The target is a putative leucine-rich repeat receptor-like protein kinase from fabids.

Target sequence: MDNWKNMPPSWSGSDPCYEGWEGIKCTNSRVTSIALASMGLTGHLSGDIASLSELNTLILVGCGFNGPIPDDIGYLQELRYLSLNSNGFIGKIPPSIGNLSKLYWLDLADNQLNGPIPVSSGNTPGLDMLHQTKHFHFGKNKLSGHIPPQLFSSEMSLIHV

Starting minibinder: MSEKEKKAKKEFQEEMDEMQEEFQEFFDEIDSGSVNEEDIEFFMKGMSARYKASLAKFKKAVQ

Co-folded model of the target and the binder:
């Protein structure tokens, strides 16, 4: 169980689709959207998020999340929009995010992320594999190195550092 | 106005200015024909979340 604190008051019971949890949207009793902003919510983002296999939208903005972004986020094959903007996430950008082939928007700005922006190498994925992504937001972090030229495709890509 | 309130106002305005630029960039993307209805819905959800977060931070700082 995630150690989230100060959860929305509507988050009661065990079934977010049945219980009508604020910020949660469902299709066919499966969670498809999580959109939370400035809720005073704190804790870690667990790799258990990957069990939400129908998730297409994950927006956690202006919250108190800390710890690493879990590598398991790369299993969310339906994900089109990922925003973890303005939290306390640490560590490296998971290379597995490069496996999110449907991803349109990636916003990791305003965290404590470090290391380079991952680029694929051999069997290791990287953000250069995101052929559908039009918007990259990496600013206000502790990232190192240059923006990889591989992110500048012939398609419009809006990269904010 | 206090220094805390001046800082909060500046930060709110800066976020609004940044969001305005992103709206303009997104509208240009629509004009180029590369955006579908689902992308518009996702964009609006993201901008709504950012606005809500920025407003809450501002309200907290001036109360």
């Amino acid at each position: 169980m995630d150690n989230w604190k100060n959860m929305p008051p509507s988050w009661s019971g065990s079934d977010p689709c049945y219980e009508g949890w604020e910020g949660i949207k469902c299709t066919n009793s499966r969670v498809t959207s999580i959109a939370l902003a400035s809720m005073g919510l704190t804790g870690h983002l667990s790799g258990d998020i990957a069990s939400l296999s129908e998730l297409n939208t994950l927006i956690l903005v202006g919250c108190g999340f800390n710890g690493p972004i879990p590598d398991d986020i790369g299993y969310l094959q339906e994900l089109r929009y990922l925003s973890l903007n303005s939290n306390g996430f640490i560590g490296k950008i998971p290379p597995s995010i490069g496996n999110l082939s449907k991803l349109y928007w990636l916003d990791l700005a305003d965290n404590q992320l470090n290391g380079p922006i991952p680029v694929s190498s051999g069997n290791t994925p990287g953000l250069d594999m995101l052929h559908q992504t039009k918007h990259f937001h990496f600013g206000k972090n502790k990232l190192s190195g240059h923006i990889p030229p591989q992110l500048f495709s012939s398609e419009m890509s809006l990269i904010h550092v | 106005m206090s220094e805390k309130e001046k800082k909060a106002k500046k930060e709110f305005q800066e976020e609004m200015d940044e969001m305005q630029e992103e709206f303009q960039e997104f509208f240009d993307e629509i004009d180029s024909g590369s955006v579908n209805e689902e992308d518009i819905e996702f964009f609006m959800k993201g901008m709504s979340a950012r606005y809500k977060a920025s407003l809450a931070k501002f309200k907290k700082a001036v109360q």

Every structure and binding outcome we discuss is computed rather than measured.

## Trial 1: K45L

We begin with K45L in the binder's second helix, and predicted binding is essentially unchanged. The lysine hydrogen-bonds to target S33 but sits near the like charge of target K25. Leucine instead rests against target A35 and I59, so gains and losses may cancel. We keep the starting design.

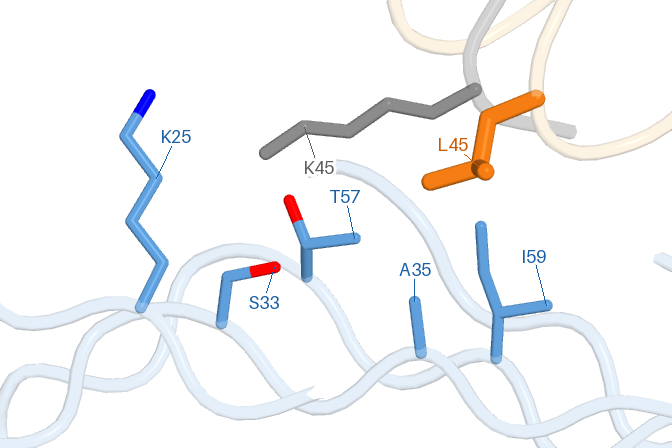
K45L near target K25, S33, A35 and I59, with the old side chain gray, the new one orange and target residues blue. Dashes in these pictures mark polar contacts in a single prediction; the text follows the consensus of the predictions, so the two can differ.

## Trial 2: E22L and D39E

Pairing E22L in the first helix with D39E in the second also leaves predicted binding about level. Leucine extends position 22's contact from target H137 to W105 and H160, while position 39 switches its salt bridge from target R80 to K134. Neither mutation is kept.

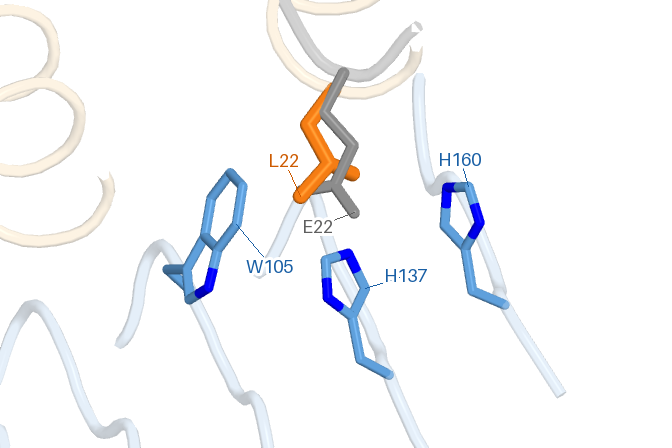
E22L beside target W105, H137 and H160.

## Trial 3: E15D and D39Y

With E15D and D39Y, predicted binding is stronger. In the first helix, D15 gains a salt bridge to target K140. Y39 gives up the bridge to target R80, which binder E38 takes over, and lies against target Y81, Y104 and W105 while hydrogen-bonding to H135. A ring plausibly suits this aromatic patch, though we cannot divide the credit. Both mutations go forward.

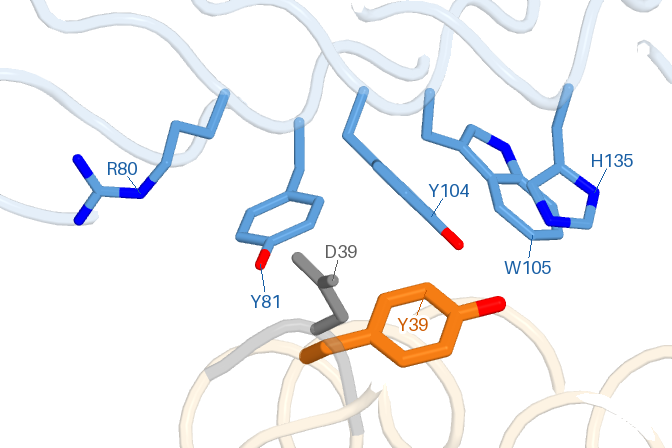
D39Y among target R80, Y81, Y104, W105 and H135.

## Trial 4: E21N and F42H

Next come E21N and F42H, and this design is expected to be a much weaker binder. E21 only grazed target H160, whereas F42, in the second helix, nestled against target I59, Y81 and W105. The more polar histidine may suit that surface poorly, but the new complex is too uncertain to read its contacts. We discard both.

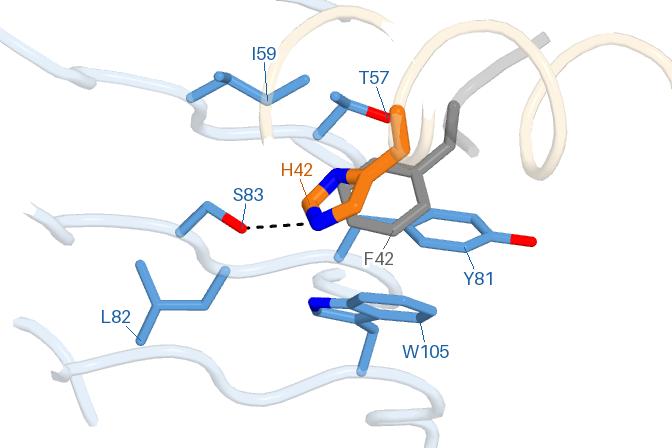
F42H with target I59, Y81 and W105.

## Trial 5: M19L

M19L, in the first helix, makes no real difference to predicted binding. Neither side chain holds a lasting contact with the target, and methionine stays.

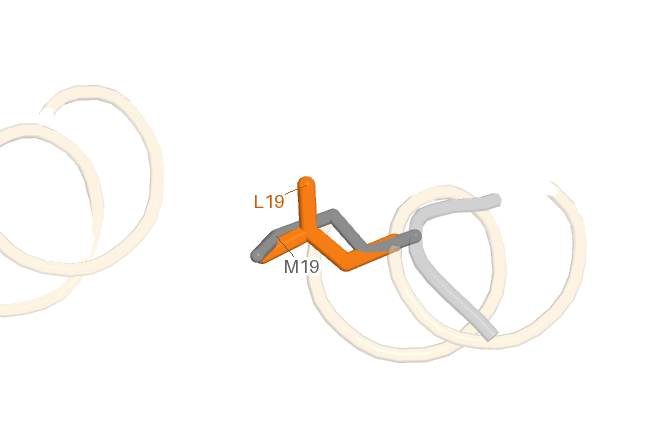
M19L, with no target residue close enough to draw.

## Trial 6: G46Y

G46Y, in the second helix, strengthens predicted binding. Glycine hardly reached target I59; tyrosine fits against target S83, W105 and D107 and hydrogen-bonds to D107. It probably fills vacant space, outweighing losses such as binder R50's salt bridge to that same aspartate. This becomes the best design so far.

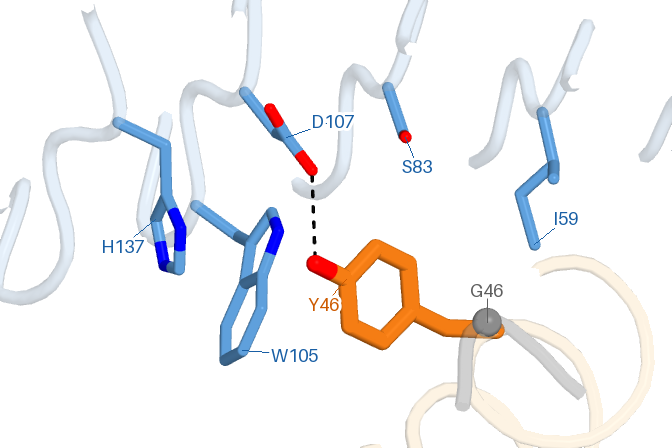
G46Y beside target I59, S83, W105 and D107.

## Trial 7: E25P and F42S

After E25P and F42S, predicted binding is much weaker. Proline still touches target L158 but loses the hydrogen bond to H160, and may distort the binder's first helix. Serine hydrogen-bonds to target T57 and retains Y81, but leaves I59 and W105. Either mutation could be costly, and we drop both.

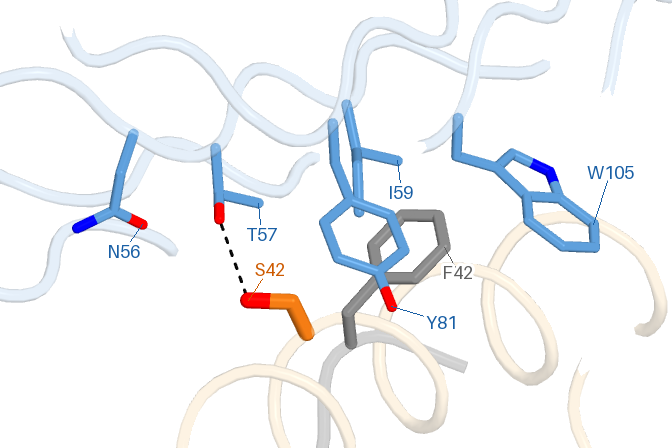
F42S near target T57, I59, Y81 and W105.

## Trial 8: K7Q and E22L

Combine K7Q with E22L, both in the first helix, and we expect a stronger binder. Position 7 has no steady target contact, and L22 only brushes target H137 and H160. Binder R50 regains its bridge to target D107, but another bridge is lost, so the contacts offer no clear explanation. Recall that E22L brought no gain in different company. We carry both forward.

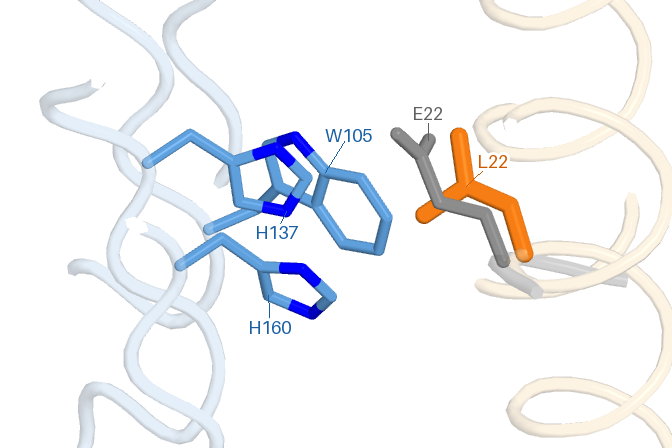
E22L with target W105, H137 and H160.

## Trial 9: E21R

Predicted binding holds steady with E21R. This first-helix charge reversal removes only a glancing contact with target H160, which may be why it matters little. We retain glutamate.

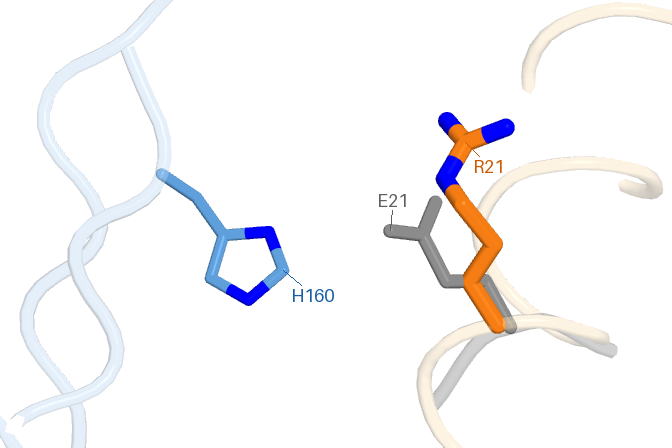
E21R near target H160.

## Trial 10: E21R and M44K

Trying E21R together with M44K again gives similar predicted binding. R21 just skims target H160, and position 44, in the second helix, makes no lasting target contact with either side chain. The best design so far stands.

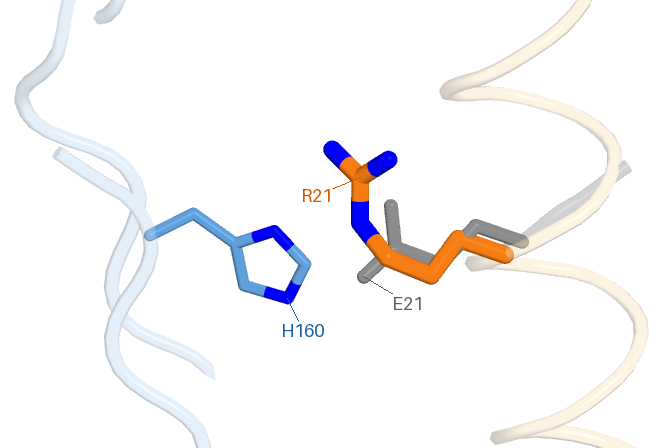
E21R alongside target H160.

## Trial 11: E38V and Y46K

E38V and Y46K, both in the second helix, yield what is expected to be a far weaker binder. Valine loses the salt bridge to target R80 and the hydrogen bond to Y81. Lysine still reaches target S83 and W105 and forms a salt bridge with D107. That charge pair apparently cannot offset the lost glutamate, the lost ring, or both. Neither is kept.

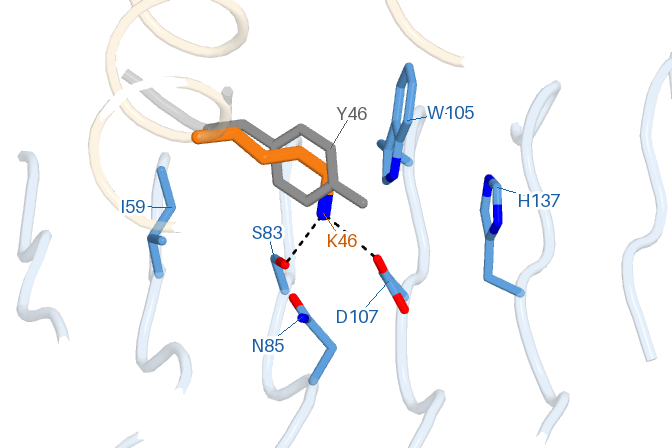
Y46K among target S83, W105 and D107.

## Trial 12: E41Q and R50F

On the same helix, E41Q with R50F weakens predicted binding greatly. Glutamine loses the salt bridge to target K25. Phenylalanine loses the one to target D107 and scarcely meets V61 and N85, where arginine lay snugly. Charge pairing and fit may both contribute, and we set the pair aside.

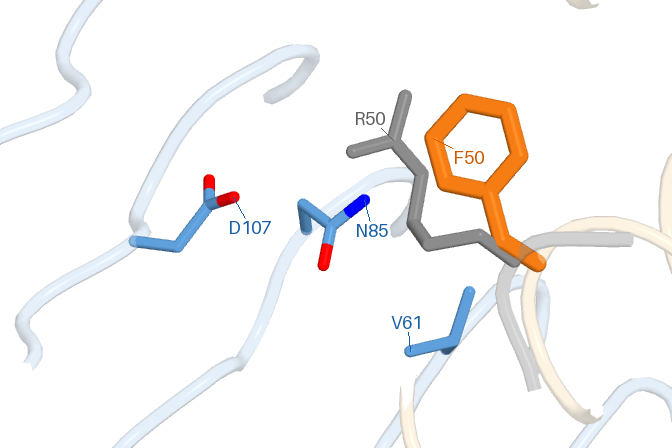
R50F near target V61, N85 and D107.

## Trial 13: E38L and R50I

Now take E38L and R50I: predicted binding is weaker. Leucine contacts target N56 and Y81, and isoleucine contacts target N85, but the salt bridges to target R80 and D107 disappear. Hydrophobic contact seems an incomplete substitute here, so E38 and R50 remain.

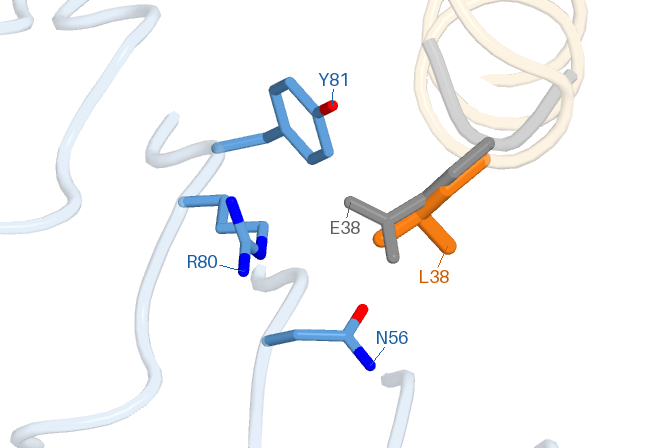
E38L beside target N56, R80 and Y81.

## Trial 14: K45G and A49Q

The design carrying K45G and A49Q is expected to be a weaker binder. Glycine removes the like charge near target K25, while glutamine shifts position 49's contact from target V61 to A37. Glycine may loosen the second helix, or the small alanine may simply fit better. We adopt neither.

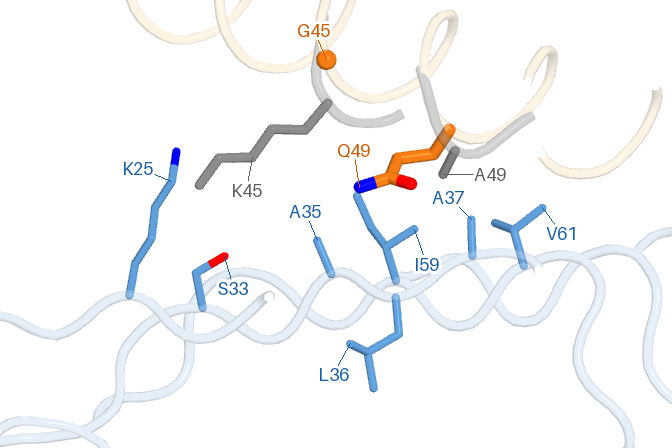
A49Q and K45G with target K25, S33, A37 and V61.

## Trial 15: S34E

S34E, in the loop between the binder's helices, leaves predicted binding much the same. Neither residue engages the target consistently, and we keep serine.

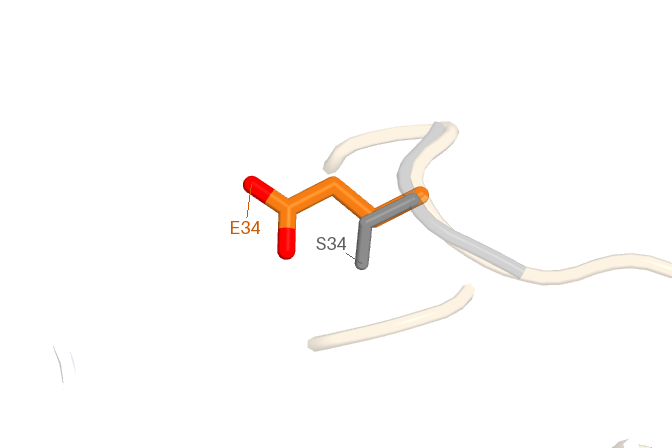
S34E, with no target residue near enough to show.

## Trial 16: Y39N and E41D

With Y39N and E41D, predicted binding weakens. Asparagine hydrogen-bonds to target Y81 and still meets Y104, but loses W105. Aspartate preserves position 41's charge yet loses the bridge to target K25, presumably because it is shorter. Reach may matter at both sites, and both mutations are dropped.

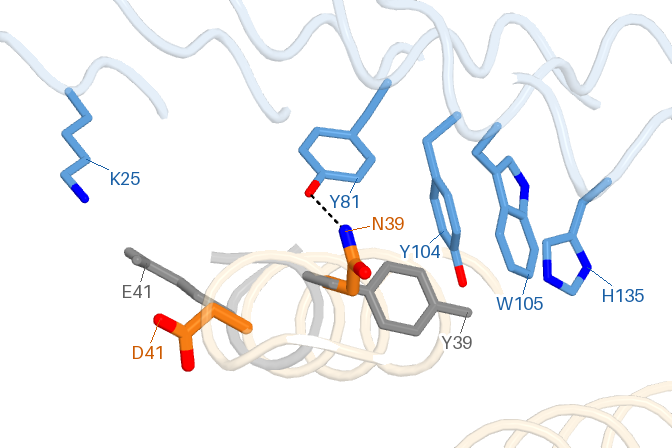
Y39N and E41D near target K25, Y81, Y104 and W105.

## Trial 17: L22F and A53N

L22F and A53N together give stronger predicted binding. Phenylalanine settles against target H137 and H160, which leucine only brushed. On the second helix, asparagine preserves the contact with target V61 and adds hydrogen bonds to S38 and S86. Either could explain the gain, which comes despite binder R50 losing its bridge to target D107. Both join the best design so far.

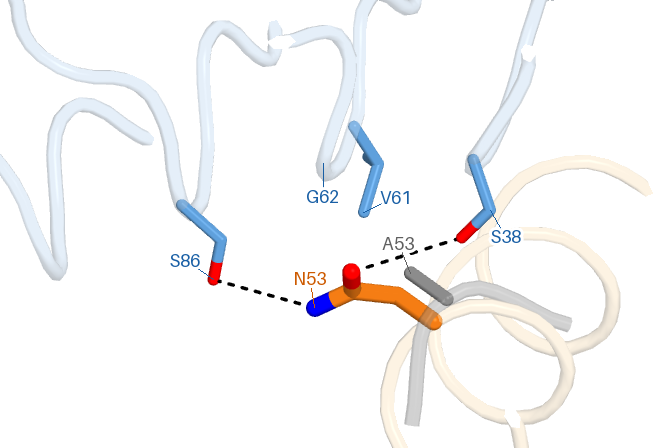
A53N among target S38, V61, G62 and S86.

## Trial 18: E25T and Y46L

E25T with Y46L is expected to make a much weaker binder. Threonine gives up the contact with target L158 and the hydrogen bond to H160. Leucine touches target I59 and W105 but loses S83 and cannot hydrogen-bond to D107. We cannot separate these losses, and we keep neither mutation.

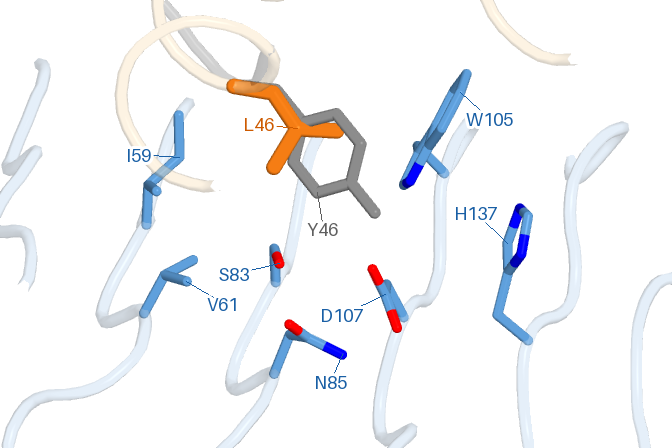
Y46L beside target I59, S83, W105 and D107.

## What this target wants

The best design overall comes from trial 17, with predicted binding far stronger than at the start. It carries K7Q, E15D, E22F, D39Y, G46Y and A53N.

Final sequence: MSEKEKQAKKEFQEDMDEMQEFFQEFFDEIDSGSVNEEYIEFFMKYMSARYKNSLAKFKKAVQ

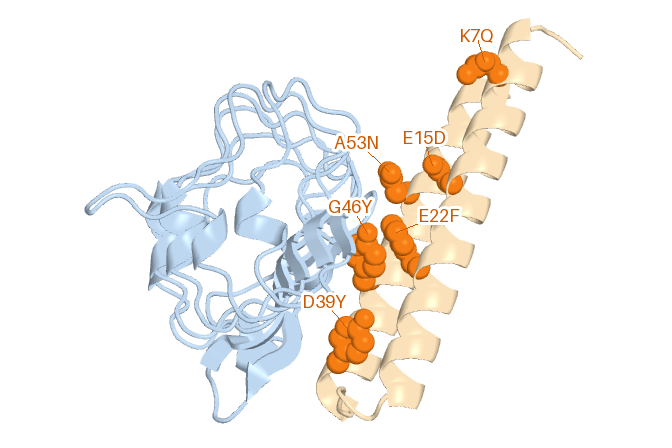
The whole final complex, with the target pale blue, the binder pale orange and side chains that differ from the start as orange spheres.

The predictions favor an aromatic face on the binder's second helix, with Y39, F42, F43 and Y46 gathered around target W105. The clearest evidence is for Y46, which improves predicted binding by itself and offers both a ring and a hydrogen bond to target D107.

Around that face, they favor glutamates at binder positions 38 and 41, opposite target R80 and K25. Further along, they favor a small A49 and a long R50 by target V61, and an N53 that hydrogen-bonds to target serines. On the first helix, the favored design sets F22 against target H137 and H160, E25 against target L158 and H160, and E29 against target Y104 and H135.

They argue against replacing the central rings with smaller or more polar side chains, trading the flanking charges for hydrophobic groups, or putting proline or glycine into the helices. Each of those cautions rests on paired mutations, so the cost of any single change remains an inference.